Target, a Uma2 family endonuclease from Acidobacteriota: MSAVLDLPRIIEKRNVALSSVKKFVALALEEEIPITLLPVSWETYEEILTERNGTHNPRFFYHDGKLLIMPTSLEHEAIIYFLELFINFVTVEWQINCTGFRSATFQREDIEDGFEPDSCFYFGENEAKMLGKKRFDGLQDPPPDLVIEVDITSLSDVRFETFALFGVPEIWRFYDEKMQILKLEKGKYEIAEKSLALPLVVAEKLTEFIYESVNINRLEWIGKVRDWAKSVK

Starting minibinder, 84 residues: DAEDILMQYQLLILLIAQKIEEYSKGDDPKSKLIAKKLDKLMKKAFKKYKKFLDKANKGGLSEDDIKEAKQEIKDIVDEVEEIQ

The predicted pose of the binder on its target:
């Protein structure tokens, strides 16, 4: 018996069963940390989505046989909430149509890939295409113009491979206590100073507003966002 | 190296889960007892994974932390073999 048996070689020969995935989902939720499972079949991924019956905690990403299980936390939800408020109030002030789908499921069976972002938005022509939609159609519908991802505890970026494959042009990422704006360039995400969808928005300003969100009440915060949006238009 | 340790924890936890599945198919009391012991061990491994991940995210991993994690992974592998 080899004392140096290669764990990856043994495990990777066999798909993770649905019952095991369910145990890891429960564990991820209990401990509030992400788990990556490999290999998981597309069929098992679809079964997990069906059985949860509309809940989106944890969020799932599926790419190249990897299933990422992303639980949320109070801190995650708070940051997402304030970023959504920010977008909603600046777009009202600048009279830009946008539609958000929160943590909707985006799947493409033809490439066996799927994701559920922390939040997402459509603007302009794509917003019009998505009005009234109840489900994403991976063969006909565009990806979100903007995805929000809050990264307090993650070290792995399976998510960004999936976003790039779908062609998501822009991500607002909270990482290492700061907001980053990421633009898709030649299949990879690069840090950008200002937003593609909302060109008056810069990453530094997003960071300032997230910091402010824990220091003043919500009404004062909204007022500051609206005043800022008026001042820069 | 930190990413290697995190991957090894995840693979170890997955290995234990696969073995729990195997023993859960048996209806005999011995298989059920083994599955319960493995379940406790999986939760132990996950707690150690979480501790290591939290420290890695804070940027405070030392060479001693990495050595300790390697030993913890080895100890849990040995416990999996002993339970069976």
């Amino acid at each position: 018996m080899s004392a140096v048996l290669d764990l990856p070689r043994i495990i990777e020969k066999r798909n993770v069963a649905l019952s095991s995935v369910k145990k890891f989902v429960a564990l991820a939720l209990e401990e509030e940390i992400p788990i990556t499972l490999l290999p998981v079949s597309w069929e098992t991924y679809e079964e997990i989505l069906t059985e949860r019956n509309g809940t989106h905690n944890p969020r799932f990403f599926y790419h190249d046989g990897k299933l990422l299980i992303m639980p949320t936390s109070l801190e995650h939800e708070a940051i997402i909430y304030f970023l959504e408020l920010f977008i909603n109030f600046v777009t009202v002030e600048w009279q830009i149509n946008c539609t958000g789908f929160r943590s909707a499921t985006f799947q493409r069976e033809d490439i066996e890939d799927g994701f559920e972002p922390d939040s997402c938005f459509y603007f302009g022509e794509n917003e019009a295409k998505m009005l009234g939609k109840k489900r994403f159609d991976g063969l006909q519908d565009p990806p979100p113009d903007l995805v929000i991802e809050v990264d307090i505890t993650s070290l792995s970026d399976v998510r960004f491979e999936t976003f790039a494959l779908f062609g998501v042009p822009e991500i607002w990422r909270f990482y290492d206590e700061k907001m980053q704006i990421l633009k898709l360039e030649k299949g990879k995400y690069e840090i950008a100073e200002k937003s593609l969808a909302l060109p008056l928005v810069v990453a530094e300003k997003l960071t300032e507003f997230i910091y402010e969100s824990v220091n003043i009440n919500r009404l004062e915060w909204i007022g500051k966002v609206r005043d800022w949006a008026k001042s820069v238009k | 190296d930190a990413e290697d340790i995190l991957m090894q924890y995840q693979l170890l936890i997955l290995l234990i889960a696969q073995k729990i599945e195997e023993y859960s198919k048996g209806d005999d009391p011995k298989s059920k007892l083994i599955a319960k012991k493995l379940d406790k061990l999986m939760k132990k491994a996950f707690k150690k994974y979480k501790k290591f991940l939290d420290k890695a995210n804070k940027g405070g991993l030392s060479e001693d932390d990495i050595k300790e994690a390697k030993q913890e992974i080895k100890d849990i592998v040995d416990e999996v073999e002993e339970i069976q």

Binder helix 1 lay along a hydrophobic stretch formed by target Leu7, Pro8, Ile11, Val16 and Phe24, with Arg14 at its edge. Helix 2 covered target Leu27, Glu31 and Ile33 to Ile35, and reached the loop around Thr153 and Leu155. All structures and binding effects here were model predictions, and experiments might disagree. Mutations refer to the binder, and each candidate was built on and compared with the running best.

The first candidate, p.Gln18Met in helix 1, made no real difference to predicted binding. Gln18 had only grazed target Ile11 and Arg14. Methionine rested against Arg14, but that contact seemed to add little.

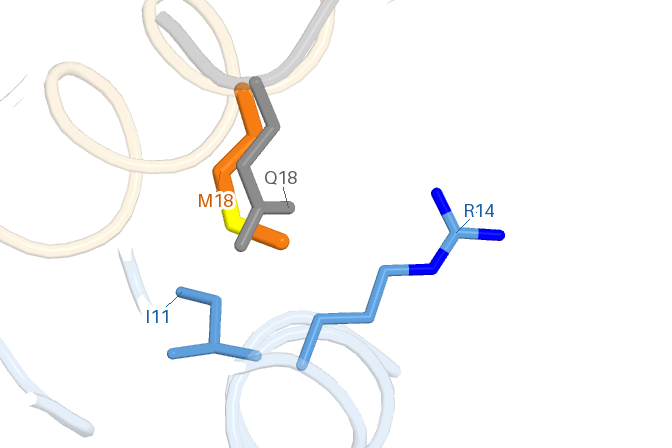
p.Gln18Met beside target Ile11 and Arg14, with the old side chain gray, the new one orange and target residues blue. Each close-up shows one of several predicted models, with close polar atoms joined by dashes; the description keeps to bonds found in a majority of the models.

With p.Lys50Arg and p.Asn57His in helix 2, predicted binding stayed about level. Arginine kept lysine's salt bridge and backbone hydrogen bond to target Glu31. Histidine retained asparagine's contact with target Thr153, added a hydrogen bond to its backbone and reached Leu155, while binder Leu14 lost target Val16.

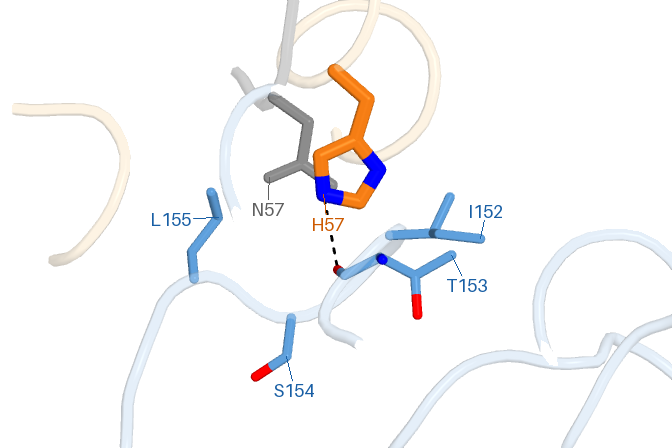
p.Asn57His with target Ile152, Thr153, Ser154 and Leu155.

Combining p.Leu14Lys and p.Gln18Arg in helix 1 gave a poorer predicted binder. Leu14 had sat against target Ile11 and Val16, but this candidate could not be placed reliably, leaving its contacts unknown. Positive charge may have suited neither that greasy patch nor the neighborhood of target Arg14.

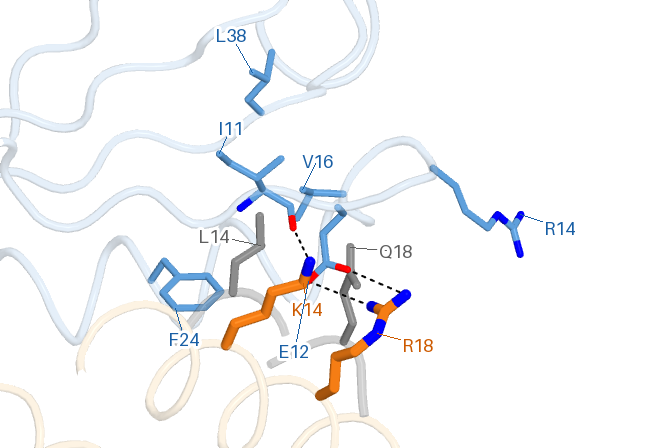
p.Leu14Lys and p.Gln18Arg with target Ile11, Glu12, Arg14, Val16, Phe24 and Leu38.

The pair p.Ala17Ser in helix 1 and p.Tyr49Phe in helix 2 left the prediction essentially unchanged. Serine, still small, touched target Phe24 as alanine had. Phenylalanine stayed against target Ile33 but lacked the hydroxyl that had bonded to the Pro34 backbone, suggesting that this bond was dispensable.

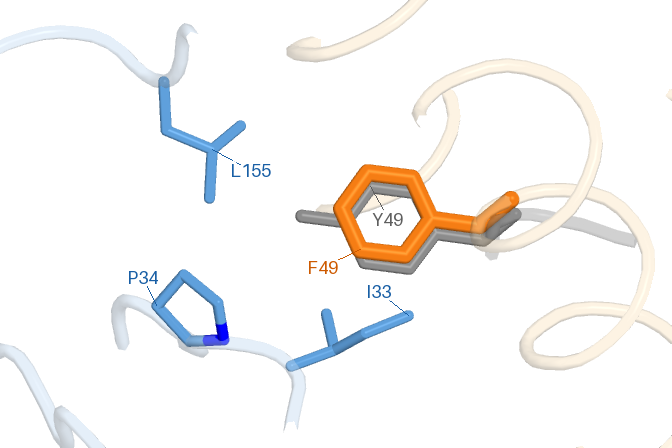
p.Tyr49Phe with target Ile33, Pro34 and Leu155.

A candidate carrying p.Leu15Met in helix 1 was neither a better nor a poorer predicted binder. Both hydrophobic side chains leaned on target Leu7, which apparently accepted either shape.

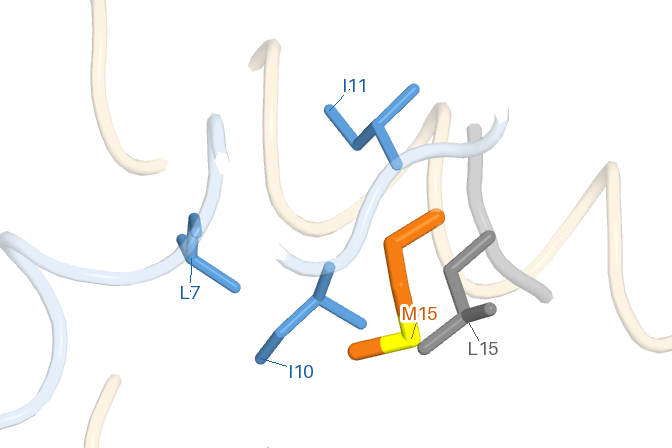
p.Leu15Met near target Leu7, Ile10 and Ile11.

For p.Gln10Met, also in helix 1, predicted binding held steady. Glutamine's hydrogen bond to the backbone of target Thr36 gave way to nonpolar contact with Ile35, perhaps an even trade. The starting design remained the running best.

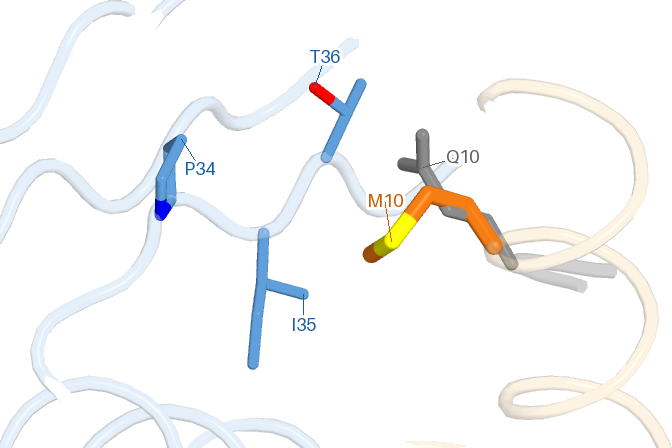
p.Gln10Met alongside target Pro34, Ile35 and Thr36.

The helix 1 mutation p.Leu14Val produced a better predicted binder and became the running best. Valine kept leucine's contact with target Val16 but not with Ile11. Binder Gln10 now met target Ile35 and binder Leu15 met Ile10, although binder Leu11 lost Pro8. The shorter side chain may have let the helix settle more comfortably.

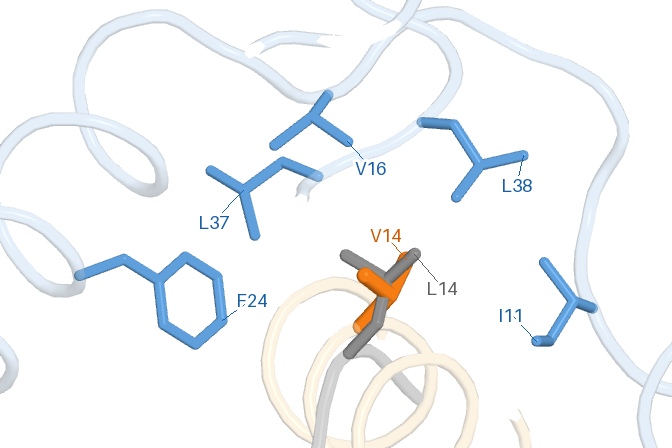
p.Leu14Val among target Ile11, Val16, Phe24, Leu37 and Leu38.

Next, p.Ile13Leu in helix 1 made a far better predicted binder and was carried forward. Isoleucine had touched only target Phe24, whereas leucine, branching farther from the backbone, spanned Phe24 and Ile35 and probably filled the space between them better. Binder Glu3 gained a hydrogen bond to the target Ser156 backbone, and binder Leu11 and Met42 picked up Pro8 and Lys23, respectively. The salt bridge from binder Lys50 to target Glu31 disappeared.

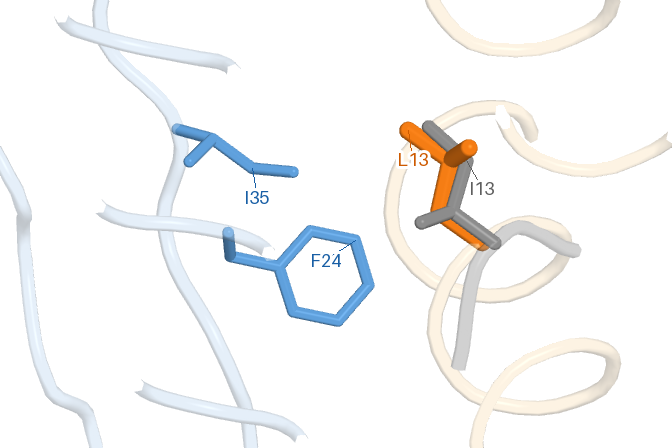
p.Ile13Leu with target Phe24 and Ile35.

A poorer predicted binder came from p.Phe46Tyr in helix 2, which was dropped. Phenylalanine had nestled among target Leu27, Ala28, Glu31, Ile33 and Ile35. Tyrosine swapped the nonpolar Ile33 contact for a hydrogen bond to its backbone, and binder Lys50 paired with Glu31 again. These bonds may not have repaid the cost of burying a hydroxyl in a largely hydrophobic pocket.

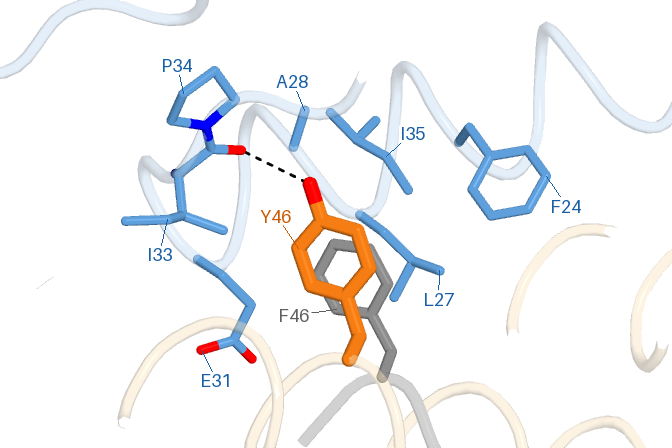
p.Phe46Tyr among target Phe24, Leu27, Ala28, Glu31, Ile33, Pro34 and Ile35.

The candidate with p.Lys43Glu in helix 2 was a poorer predicted binder. Lysine had merely brushed target Leu27, and glutamate made no lasting contact, so the effect was probably indirect. Binder Asp39 lost its salt bridge to target Lys23, possibly disturbed by the new negative charge a turn away. The Glu3 backbone bond to target Ser156 and the Leu13 contact with target Ile35 also went.

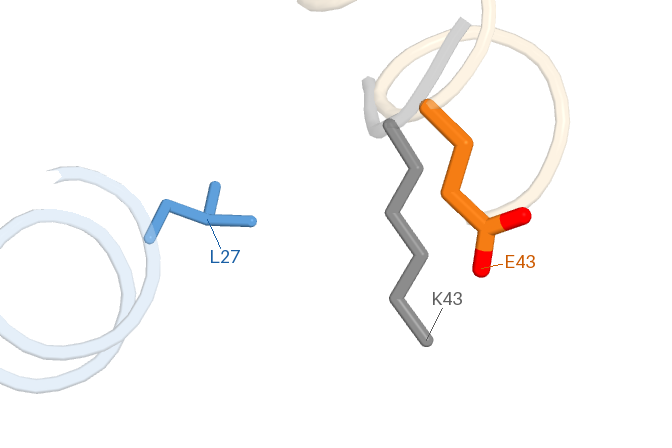
p.Lys43Glu near target Leu27.

Introducing p.Ala17Tyr in helix 1 yielded a far poorer predicted binder. Alanine had touched only target Phe24, while tyrosine also reached Ser20 and Lys23. However, binder Leu13 and Leu15 lost target Ile35 and Ile10, respectively. Since serine had been tolerated in an earlier pair, bulk was the likely problem, with the ring displacing the helix.

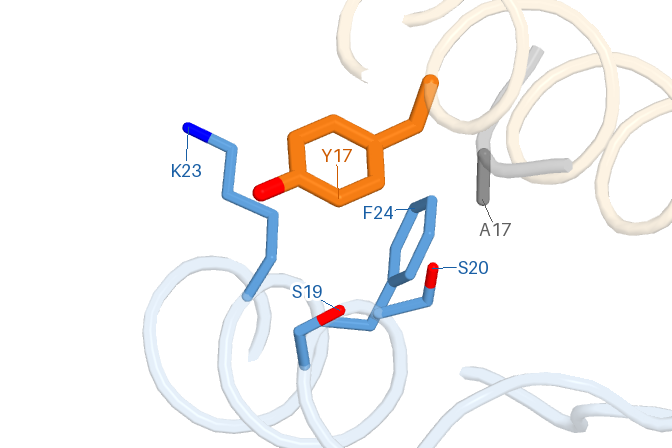
p.Ala17Tyr with target Ser19, Ser20, Lys23 and Phe24.

With p.Glu21Asn in helix 1, the design became a poorer predicted binder. Glutamate had formed a salt bridge with target Arg14 and hydrogen bonds to Ser20 and the Ala17 backbone. The shorter, neutral asparagine bonded only to Ser19 and Ser20, suggesting that charge and reach mattered here.

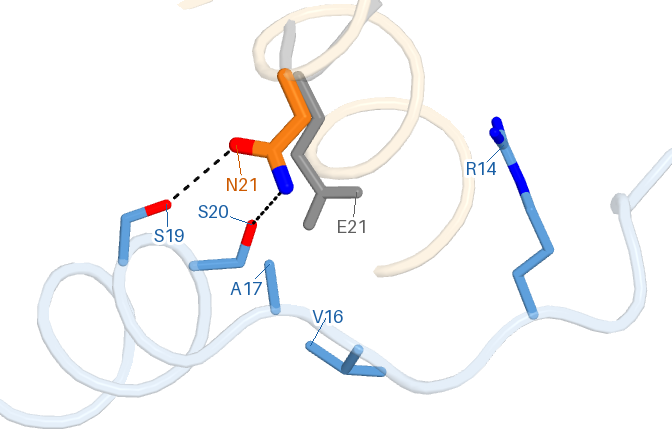
p.Glu21Asn with target Arg14, Val16, Ala17, Ser19 and Ser20.

Together, p.Leu11Ala and p.Glu22Asp in helix 1 gave a better predicted binder, and both entered the running best. Alanine kept leucine's contacts with target Leu7, Pro8 and Ile11. Glu22, originally paired with target Arg14, had by now come to lie near the like-charged Glu12, and aspartate restored the Arg14 salt bridge. Closer helix packing or better charge pairing could have helped, but neither mutation was tried alone.

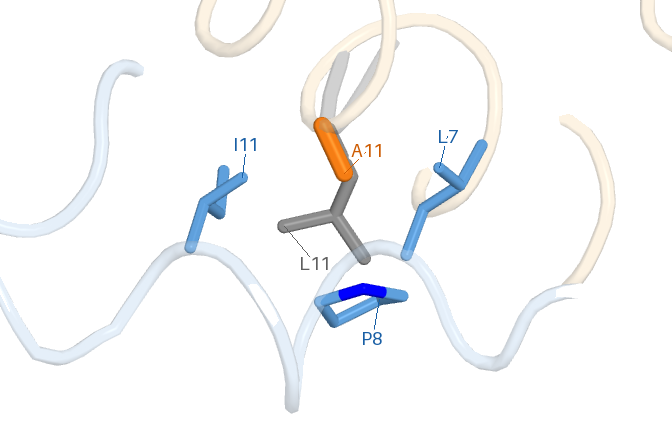
p.Leu11Ala facing target Leu7, Pro8 and Ile11.

In helix 2, p.Phe52Leu with p.Asn57Gln resulted in a poorer predicted binder. Phenylalanine's faint contact with target Leu155 vanished. Asn57 had by then been hydrogen-bonding to target Thr153 and the backbones of Ile152 and Ser154, while the longer glutamine simply rested on Thr153. Binder Ala56 also let go of this loop. The lost network was a plausible cause, though the two mutations were not separated.

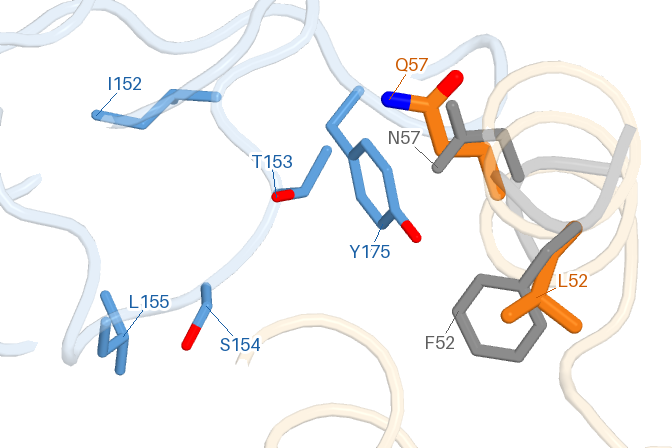
p.Asn57Gln and p.Phe52Leu with target Ile152, Thr153, Ser154, Leu155 and Tyr175.

Pairing p.Val14Leu in helix 1 with p.Lys50Trp in helix 2 made a far poorer predicted binder. Leucine added target Phe24 to valine's contacts, by then Ile11 and Val16. Tryptophan kept lysine's contact with target Ile33 but left Glu31 for Pro34 and Thr153, and binder Glu3 lost its hold on Leu155 and Ser156. Either larger side chain might have shifted the binder, and the reversion was consistent with the earlier preference for valine.

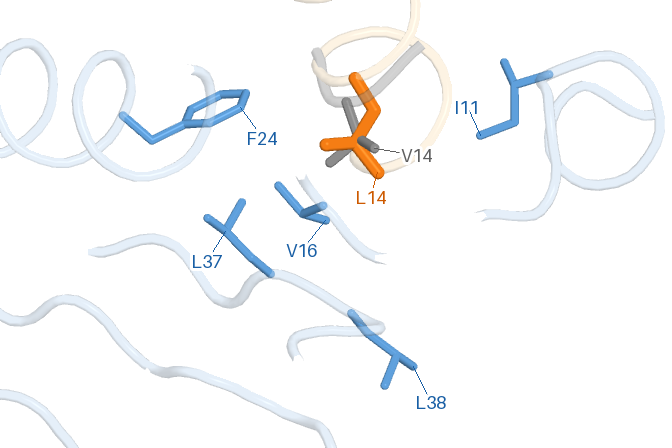
p.Val14Leu among target Ile11, Val16, Phe24, Leu37 and Leu38.

The best design overall carried p.Leu11Ala, p.Ile13Leu, p.Leu14Val and p.Glu22Asp. It was a far better predicted binder than the start, with a confidently modelled interface.

Final sequence: DAEDILMQYQALLVLIAQKIEDYSKGDDPKSKLIAKKLDKLMKKAFKKYKKFLDKANKGGLSEDDIKEAKQEIKDIVDEVEEIQ

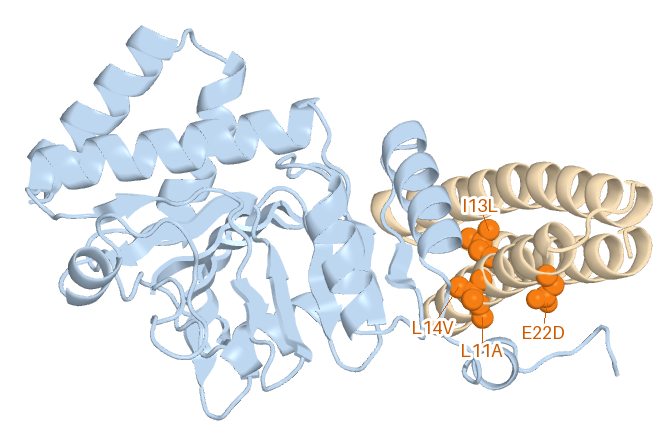
The whole final complex, with the target pale blue, the binder pale orange and side chains that differ from the start as orange spheres.

The predictions favored a close hydrophobic fit at the center: binder Leu13 across target Phe24 and Ile35, a compact Val14 against Ile11 and Val16, a small residue at 17 facing Phe24, and Phe46 in the pocket lined by Leu27 and Ile33. At the edges, they favored Glu21 near target Arg14 and lysine over glutamate at 43. Ala11 with Asp22, and Phe52 with Asn57 by the target Thr153 loop, were supported only as pairs. Binder positions 10, 15 and 18 tolerated methionine without gain.

The predictions argued against a bulky ring at 17, a hydroxyl at 46, paired positive charges at 14 and 18, and enlarging 14 and 50 together. Extra contacts alone were a poor guide, as the salt bridge from binder Lys50 to target Glu31 returned in several poorer predicted binders.